Designing an antibody Fv against a bacterial CoA-binding protein

The target is a CoA-binding protein, or possibly one domain of it, from an Acidimicrobiia bacterium. The site is a largely helical surface, bordered by loops, where acidic and hydrophobic side chains lie together.

Target sequence: MRDLLKDKQTSVAVVGATDSPGKYGGIIYRFLKKKGYVVWAVNPNTETVDGDPAQPHLEDLPSQPDIIDFVVPADVGKVVAEEVIELGWDNVWLQPGAESPDLIDVLRETGISTIHDDCIMVQVNQIPG

Starting Fv: VH: EVQLVESGGGLVQPGGSLRLSCAASGFTFSNYAMHWVRQAPGKGLEWVGLIIVKKGKTIYDPKFQDRATISADNSKNTAYLQMNSLRAEDTAVYYCARGRRYSLAYWGQGTLVTVSS VL: DIQMTQSPSSLSASVGDRVTITCRASRDIYNLLNWYQQKPGKAPKVLIYYASNLEEGVPSRFSGSGSGTDYTLTISSLQPEDFATYYCLQLGGYPYTFGQGTKVEIK

Backbone model:
């Protein structure tokens, strides 16, 4: 999964993207967009993020994202993980604060590739260029 | 339009085997999990298991794990439920279903399996 | 396994009555709870998903409430077409489990 960040054509769905001040969902969304990745906002509570359309559910996205970045509390993440499972999608990245043992176990049991205890922005900043 | 059509039900002897089919249309089959649910006559609904079609990953209710095999053929847009060592208690209508919005929103009409001598 | 205790098992009601049906989970299911209606000889039909969200095309007299382990389906004014069996389904953990059902009969 981390190697996908070396390709600027990589798509990242940011679950919990928002324009609300001080929220990491907005910080991460704008960071990845500025770095040149294809980014999609997923948040049922807003119509737009950084001037882009936001979709209420993963199923509403144009296609399967290469990475699904969870920037929501773990209880919300469990609900979204059920949608990932139903869609047969893969590559879930749990931001610090989005993870719990139960959520990690559900993703692992269903065979979904998962990163946790790691910030996607830190990993992007470590890529040369 | 999403459509699911089960087939392959019928009369089977105890100890026998049966393979049920769920033909799917109106969506990209490989992008979804397919579920099997059964209902004995006059009884409640019982979840049997699922397949994540893209990955081939199956999850079963432990009650069926030794006797049931769920599979899928993406080239035919079809999910299957193979049941072995059938007993009278396996007499039921078997449904396939596909999820939407955290629910089993799309169902077939079911196929009846009768296990009787 | 998560046990779902649905009550009552059956009830008799008149057209216009308010009907409530409850499901209790043996542990937190994070609002991953559906309500289904089933009529004889038909497949189940989802009414409510995520505990309280009304499925498209379902009449507004149906509502869901609850959180954690305790969930309720309410029919605010029972209609003739609502005589059916109702099931809850939890998706909070594998295996997925249904409540045993509630048959709503005409009084």

All structures and binding effects described here are predicted, not measured. The prefixes H: and L: mark the binder's heavy and light chains, and unprefixed residues belong to the target. Numbering is sequential along each chain. Each variant is built on, and compared with, the running best, initially the starting Fv.

Variant 1 combines H:p.Tyr102Arg with L:p.Asn53Ser. H:Tyr102, in CDR-H3, rests against His57 and Val79, while L:Asn53 has no lasting contact. The modelled interaction gets stronger, and this becomes the running best. The arginine still packs on Val79, forms a salt bridge with Glu83 and adds backbone-mediated hydrogen bonds with Val79 and Glu86. L:Ser53 makes no steady contact, so charge pairing is the likelier explanation, although neither mutation is tried alone.

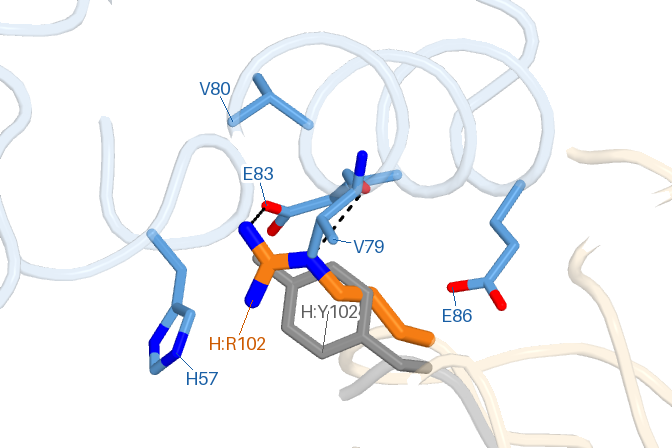
H:p.Tyr102Arg near His57, Val79, Glu83 and Glu86, with the old side chain gray, the new one orange and target residues blue. These views use one predicted model apiece and draw its polar contacts as dashes; the text follows the consensus of the predictions, so the two can differ.

Variant 2 carries L:p.Leu32Lys and L:p.Tyr96Asn. L:Leu32, in CDR-L1, packs against Val79 and Glu82, and L:Tyr96, in CDR-L3, hydrogen-bonds to Glu82. The pair is expected to hurt badly and is dropped. No reliable pose emerges. Placing a charge against hydrophobic Val79 may be costly, and asparagine lacks the tyrosine's reach.

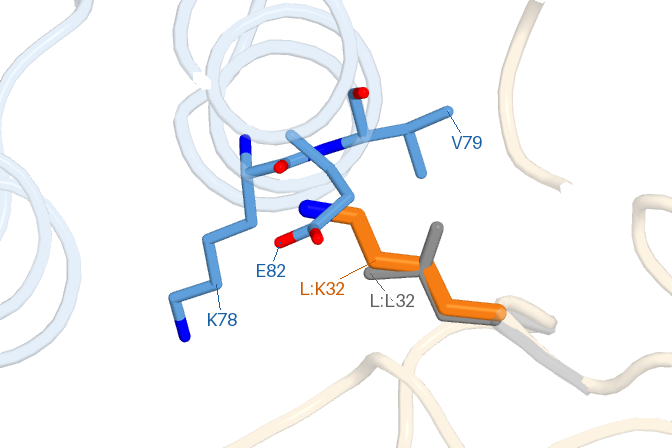
L:p.Leu32Lys beside Lys78, Val79 and Glu82.

Variant 3 introduces H:p.Lys57Asp and L:p.Tyr50Asn. H:Lys57, in CDR-H2, lies on Thr110 and hydrogen-bonds to the Glu109 backbone, while L:Tyr50, in CDR-L2, covers Val79. The modelled interaction gets much weaker, and the complex cannot be placed with confidence. Both replacements are short and polar, so lost packing is plausible, as is repulsion between the aspartate and Glu109.

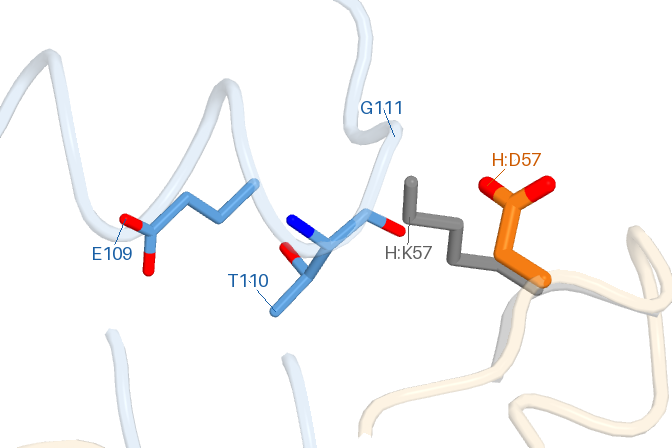
H:p.Lys57Asp beside Glu109, Thr110 and Gly111.

In variant 4, H:p.Lys57Ile alters that same lysine, and H:p.Arg102Tyr replaces the arginine contacting Val79, Glu83 and Glu86. Predicted binding falls sharply, and the variant is set aside. There is no dependable pose to inspect, but both mutations remove positive charge facing an acidic surface.

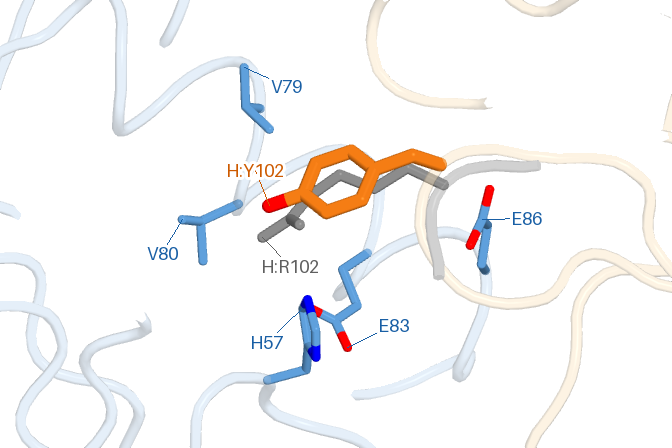
H:p.Arg102Tyr near His57, Val79, Glu83 and Glu86.

Variant 5 pairs H:p.Gly99Asn with L:p.Leu32Met. The CDR-H3 glycine only grazes Glu86, and the leucine sits against Val79 and Glu82. The modelled interaction is about as strong as before, so the running best stays. The pose shifts, with H:Asn99 hydrogen-bonding to the Glu86 backbone and L:Met32 remaining on Val79. H:Arg102 gains a salt bridge with Glu82, but contacts with His57, Gln64 and Asp90 are lost. Gains and losses appear to cancel.

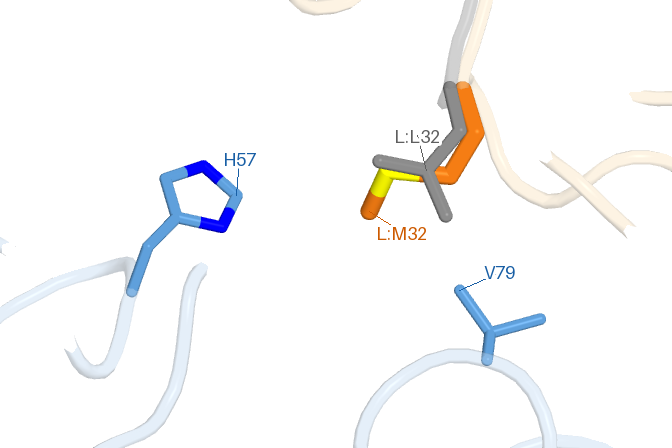
L:p.Leu32Met near His57 and Val79.

Variant 6 makes two CDR-H2 mutations, H:p.Ile52Val and H:p.Lys57Leu. The isoleucine packs on Ile85, and the lysine contacts Glu109 and Thr110. Together they are expected to help, and both are carried forward. In a shifted pose, H:Val52 touches Ile85 and Glu86, H:Leu57 rests on Thr110, and H:Leu50 meets Glu86. H:Lys54 and H:Lys55 settle against Gly88, giving up bonds to Gln64 and Asp90. A snugger fit of the loop may outweigh the lost polar contacts.

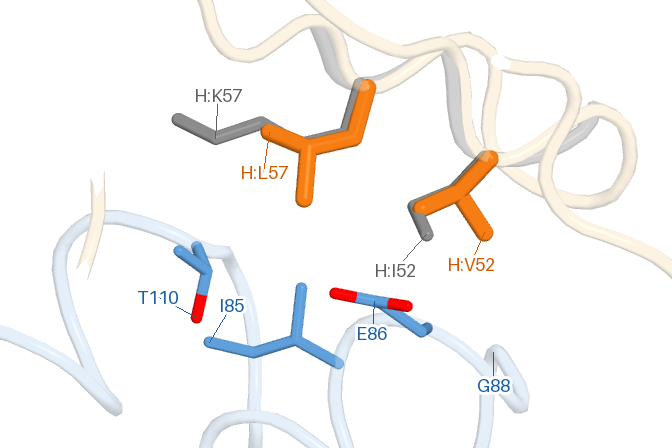
H:p.Ile52Val and H:p.Lys57Leu with Ile85, Glu86, Gly88 and Thr110.

Variant 7 combines H:p.Lys54Asn and L:p.Tyr96Asn. The lysine lies against Gly88, and the tyrosine now packs on Glu86 and hydrogen-bonds to it. The modelled interaction gets weaker, so neither mutation is kept. H:Asn54 bonds to the Gly88 backbone, but L:Asn96 has no steady partner. Glu86 gains H:His35 and H:Arg102 as partners while losing H:Leu50 and L:Tyr94. This exchange, or the loss of the lysine's charge, may explain the decline.

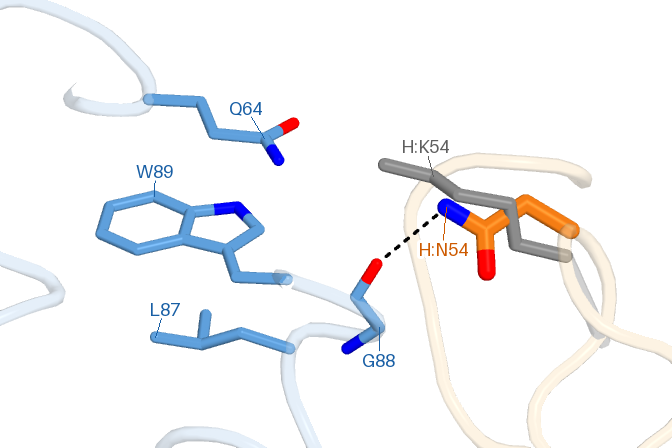
H:p.Lys54Asn near Gln64, Leu87, Gly88 and Trp89.

Variant 8 tries H:p.Ala33Tyr with L:p.Tyr96Arg. The CDR-H1 alanine and the tyrosine both pack on Glu86, and the tyrosine also hydrogen-bonds to it. A large loss of binding is predicted, and no convincing pose is found. Arginine could in principle pair with the glutamate, but a ring in place of alanine's methyl group may leave the helix too little room.

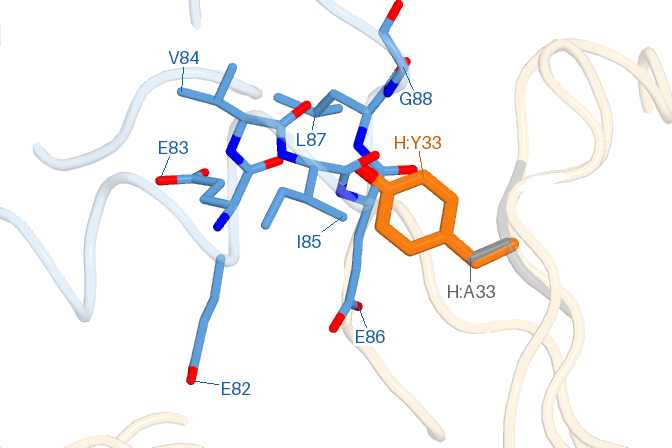
H:p.Ala33Tyr beside the target stretch from Glu82 to Gly88.

Variant 9 contains H:p.Ile59Phe and L:p.Tyr96Met. H:Ile59, in CDR-H2, just brushes Ile85, while L:Tyr96 holds Glu86. The combination is expected to hurt greatly, leaving the running best in place. With the pose uncertain, the cause is too: phenylalanine may crowd the helix, and methionine cannot replace the tyrosine's hydroxyl bond.

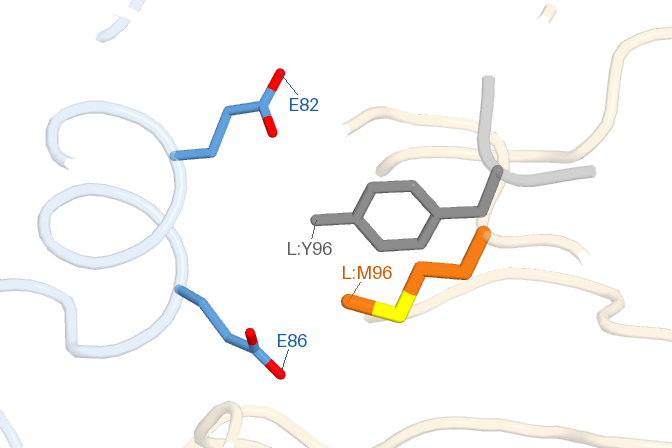
L:p.Tyr96Met near Glu82 and Glu86.

Variant 10 changes two CDR-L3 residues through L:p.Tyr94Asp and L:p.Tyr96Asn. Both tyrosines hydrogen-bond to Glu86, and L:Tyr94 also holds Glu82 through packing and a backbone hydrogen bond. Predicted binding is essentially unchanged, and the variant is not adopted. L:Asp94 sits near the like charge of Glu82, and L:Asn96 loses touch with the target. Heavy-chain bonds from H:His35 to Glu86, H:Lys54 to Gln64 and H:Lys55 to Asp90 return and may compensate. Neither tyrosine therefore seems indispensable.

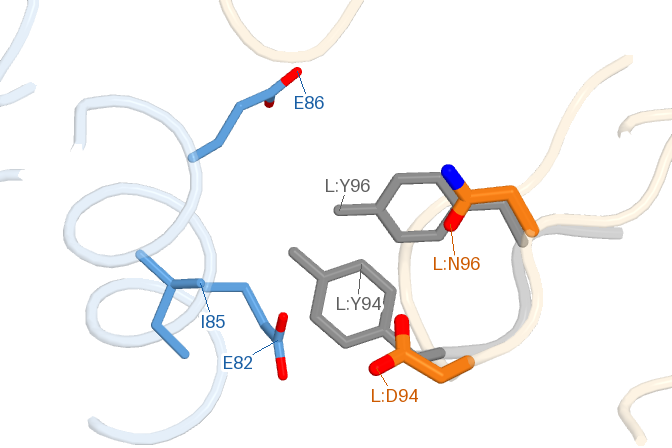
L:p.Tyr94Asp and L:p.Tyr96Asn near Glu82, Ile85 and Glu86.

Variant 11 brings together H:p.Ser103Ala and L:p.Leu32Val. The CDR-H3 serine has no stable target contact, and the leucine packs on Val79. The modelled interaction gets stronger, making this the new running best. H:Ala103 likewise stays clear of the target and L:Val32 only skims Val79, but H:Arg102 gains packing on Glu82. The mutated residues' own contacts do not explain the gain, which may come from letting the arginine settle.

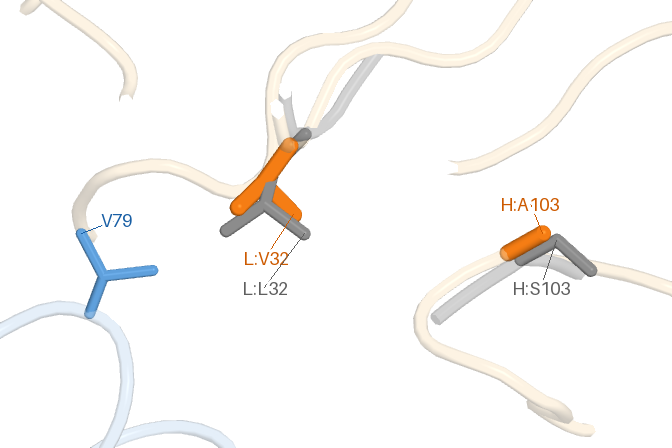
L:p.Leu32Val and H:p.Ser103Ala, shown with Val79.

Variant 12 tests H:p.Leu57Lys and L:p.Tyr94Phe. The leucine rests on Thr110, and the tyrosine contacts Glu82 and hydrogen-bonds to Glu86. The pair is expected to make little difference and is not retained. H:Lys57 keeps Thr110 and recovers the bond to the Glu109 backbone. L:Phe94 preserves the Glu82 contacts and adds packing on Ile85, while H:Arg102 forms a salt bridge with Glu86, perhaps making up for the missing hydroxyl.

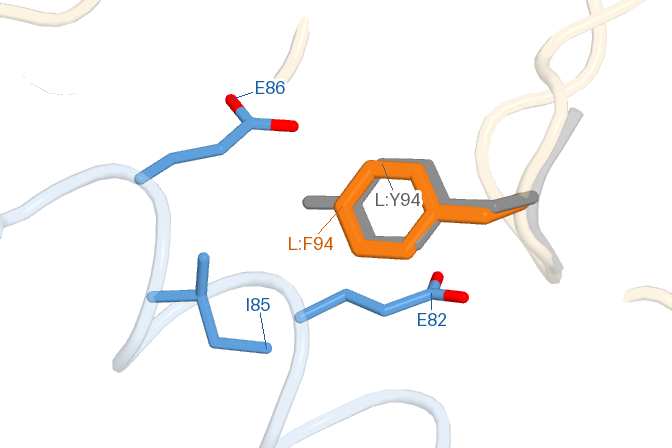
L:p.Tyr94Phe near Glu82, Ile85 and Glu86.

Variant 13 combines H:p.Arg102Tyr and L:p.Tyr96Gly. The arginine packs on Glu82 and Glu83 and forms a salt bridge with the former, while the tyrosine engages Glu86. The modelled interaction gets far weaker, and both mutations are discarded. H:Tyr102 packs on His57, Val79 and Glu83 and hydrogen-bonds to Glu83, but L:Gly96 makes no lasting contact. The backbone bonds from L:Gly93 and L:Tyr94 to Glu82 disappear along with the salt bridge, suggesting that a loosened hold on Glu82 is costly.

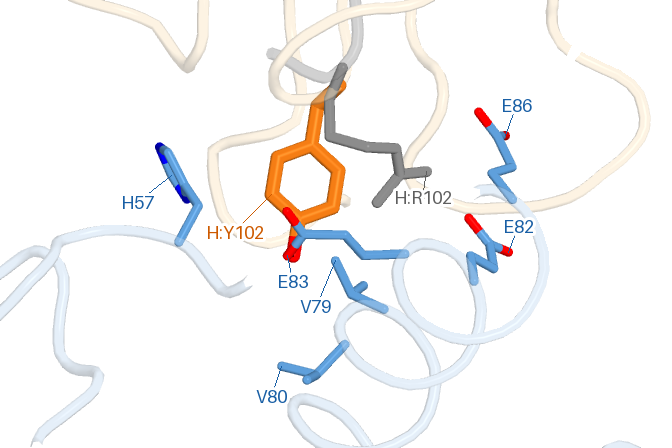
H:p.Arg102Tyr with His57, Val79, Glu82, Glu83 and Glu86.

Variant 14 introduces H:p.Leu50Arg and L:p.Leu91Asn. H:Leu50 packs on Glu86, and L:Leu91, in CDR-L3, lightly touches Val79 and Glu82. This is expected to hurt considerably, so the running best stands. H:Arg50 does form a salt bridge with Glu86, but L:Asn91 loses contact, H:Ala33 leaves Glu86, and the CDR-L3 backbone bonds to Glu82 break. New charge pairs apparently cannot repay a disturbed fit.

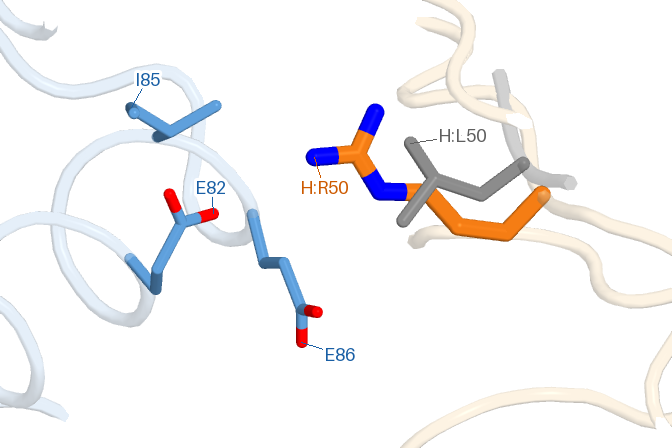
H:p.Leu50Arg beside Glu82, Ile85 and Glu86.

Variant 15 joins H:p.Leu57Lys to H:p.Arg102Tyr, replacing the leucine on Thr110 and the arginine on Glu82 and Glu83. Computed binding drops steeply, with no trustworthy pose, and the variant is rejected. Because H:Lys57 is tolerated in variant 12, suspicion falls on the loss of the arginine, as in variants 4 and 13.

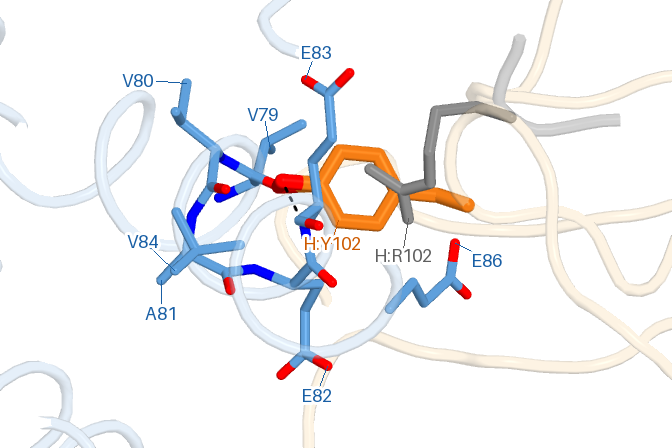
H:p.Arg102Tyr beside the target helix, including Val79, Glu82, Glu83 and Glu86.

Variant 16 carries H:p.Lys55Trp and L:p.Tyr50Leu. The lysine packs on Gly88 and hydrogen-bonds to the Trp89 backbone, and the tyrosine now lies against His57. The modelled interaction gets much weaker, and neither is kept. H:Trp55 spreads over Gly88, Trp89 and Ile112 without that hydrogen bond, while L:Leu50 scarcely reaches His57. L:Tyr30 leaves Val76, and L:Gly93 releases Glu82. Extra heavy-chain packing may come at the expense of the light chain's seating.

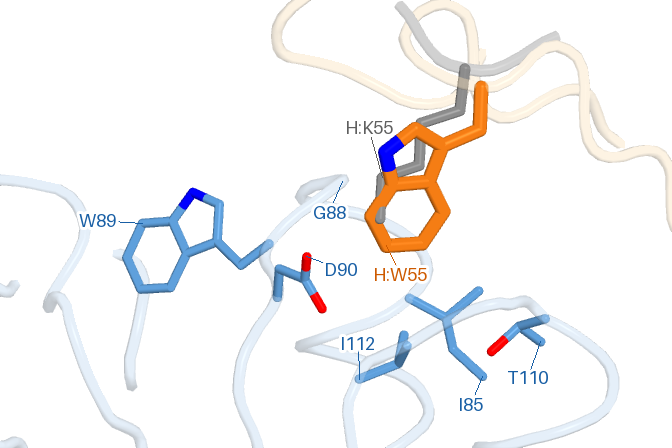
H:p.Lys55Trp near Gly88, Trp89, Asp90 and Ile112.

Variant 17 pairs H:p.Arg101Val with L:p.Tyr50Ile. The CDR-H3 arginine bonds to Glu59 through its backbone, and the tyrosine packs on His57. The mutations are expected to hurt severely and are not carried forward. H:Val101 keeps the backbone bond, and both new side chains touch His57. However, H:Arg102 loses its packing on Glu82, and L:Tyr30 and L:Gly93 again let go of Val76 and Glu82. Losing the ring, or the positive charge near Glu59 and Asp60, could be responsible.

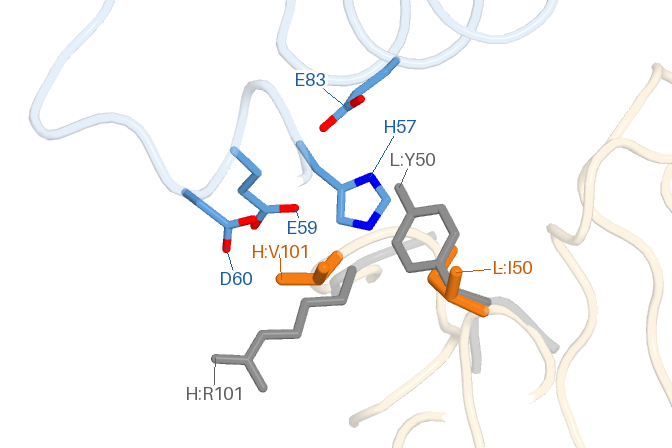
H:p.Arg101Val and L:p.Tyr50Ile near His57, Glu59, Asp60 and Glu83.

The overall best is variant 11, which carries H:p.Ile52Val, H:p.Lys57Leu, H:p.Tyr102Arg, H:p.Ser103Ala, L:p.Leu32Val and L:p.Asn53Ser. It is predicted to bind far better than the starting Fv, and its interface is modelled with confidence.

Final Fv: VH: EVQLVESGGGLVQPGGSLRLSCAASGFTFSNYAMHWVRQAPGKGLEWVGLIVVKKGLTIYDPKFQDRATISADNSKNTAYLQMNSLRAEDTAVYYCARGRRRALAYWGQGTLVTVSS VL: DIQMTQSPSSLSASVGDRVTITCRASRDIYNVLNWYQQKPGKAPKVLIYYASSLEEGVPSRFSGSGSGTDYTLTISSLQPEDFATYYCLQLGGYPYTFGQGTKVEIK

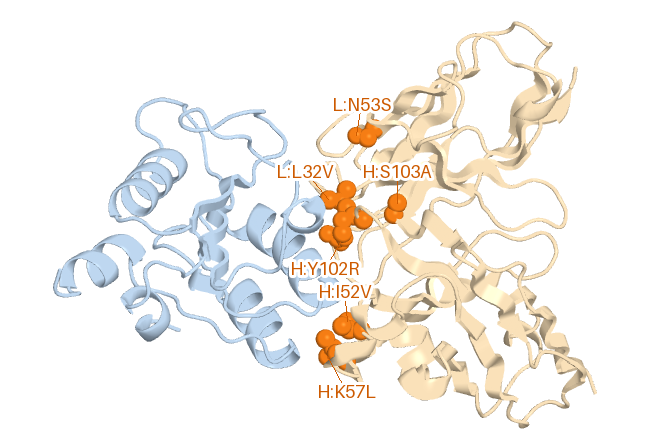
The whole final complex, with the target pale blue, the binder pale orange and side chains that differ from the start as orange spheres.

The predictions favor a binder centred on the helix bearing Glu82, Glu83 and Glu86. They prefer arginine at H:102 to meet its negative charge, with the backbone of L:Gly93 and L:Tyr94 bonded to Glu82. Around Glu86 they favor small H:Ala33, hydrophobic H:Leu50 and the ring and hydroxyl of L:Tyr96, although asparagine there can be compensated. Nonpolar side chains suit the flanks: H:Val52 on Ile85, L:Val32 near Val79, and L:Tyr30 and L:Tyr50 on the Asp75–Val79 stretch and His57, respectively. Thr110 accepts leucine or lysine at H:57, while H:Lys55 and H:Arg101 are best left in place.

Since mutations come in pairs, individual blame remains an inference. Still, the predictions argue against large rings at H:33, H:55 and H:59, charge at H:50 or L:32, aspartate at H:57, and replacing H:Arg102 or L:Tyr50. They also disfavor new contacts gained at the cost of the CDR-L3 backbone's hold on Glu82.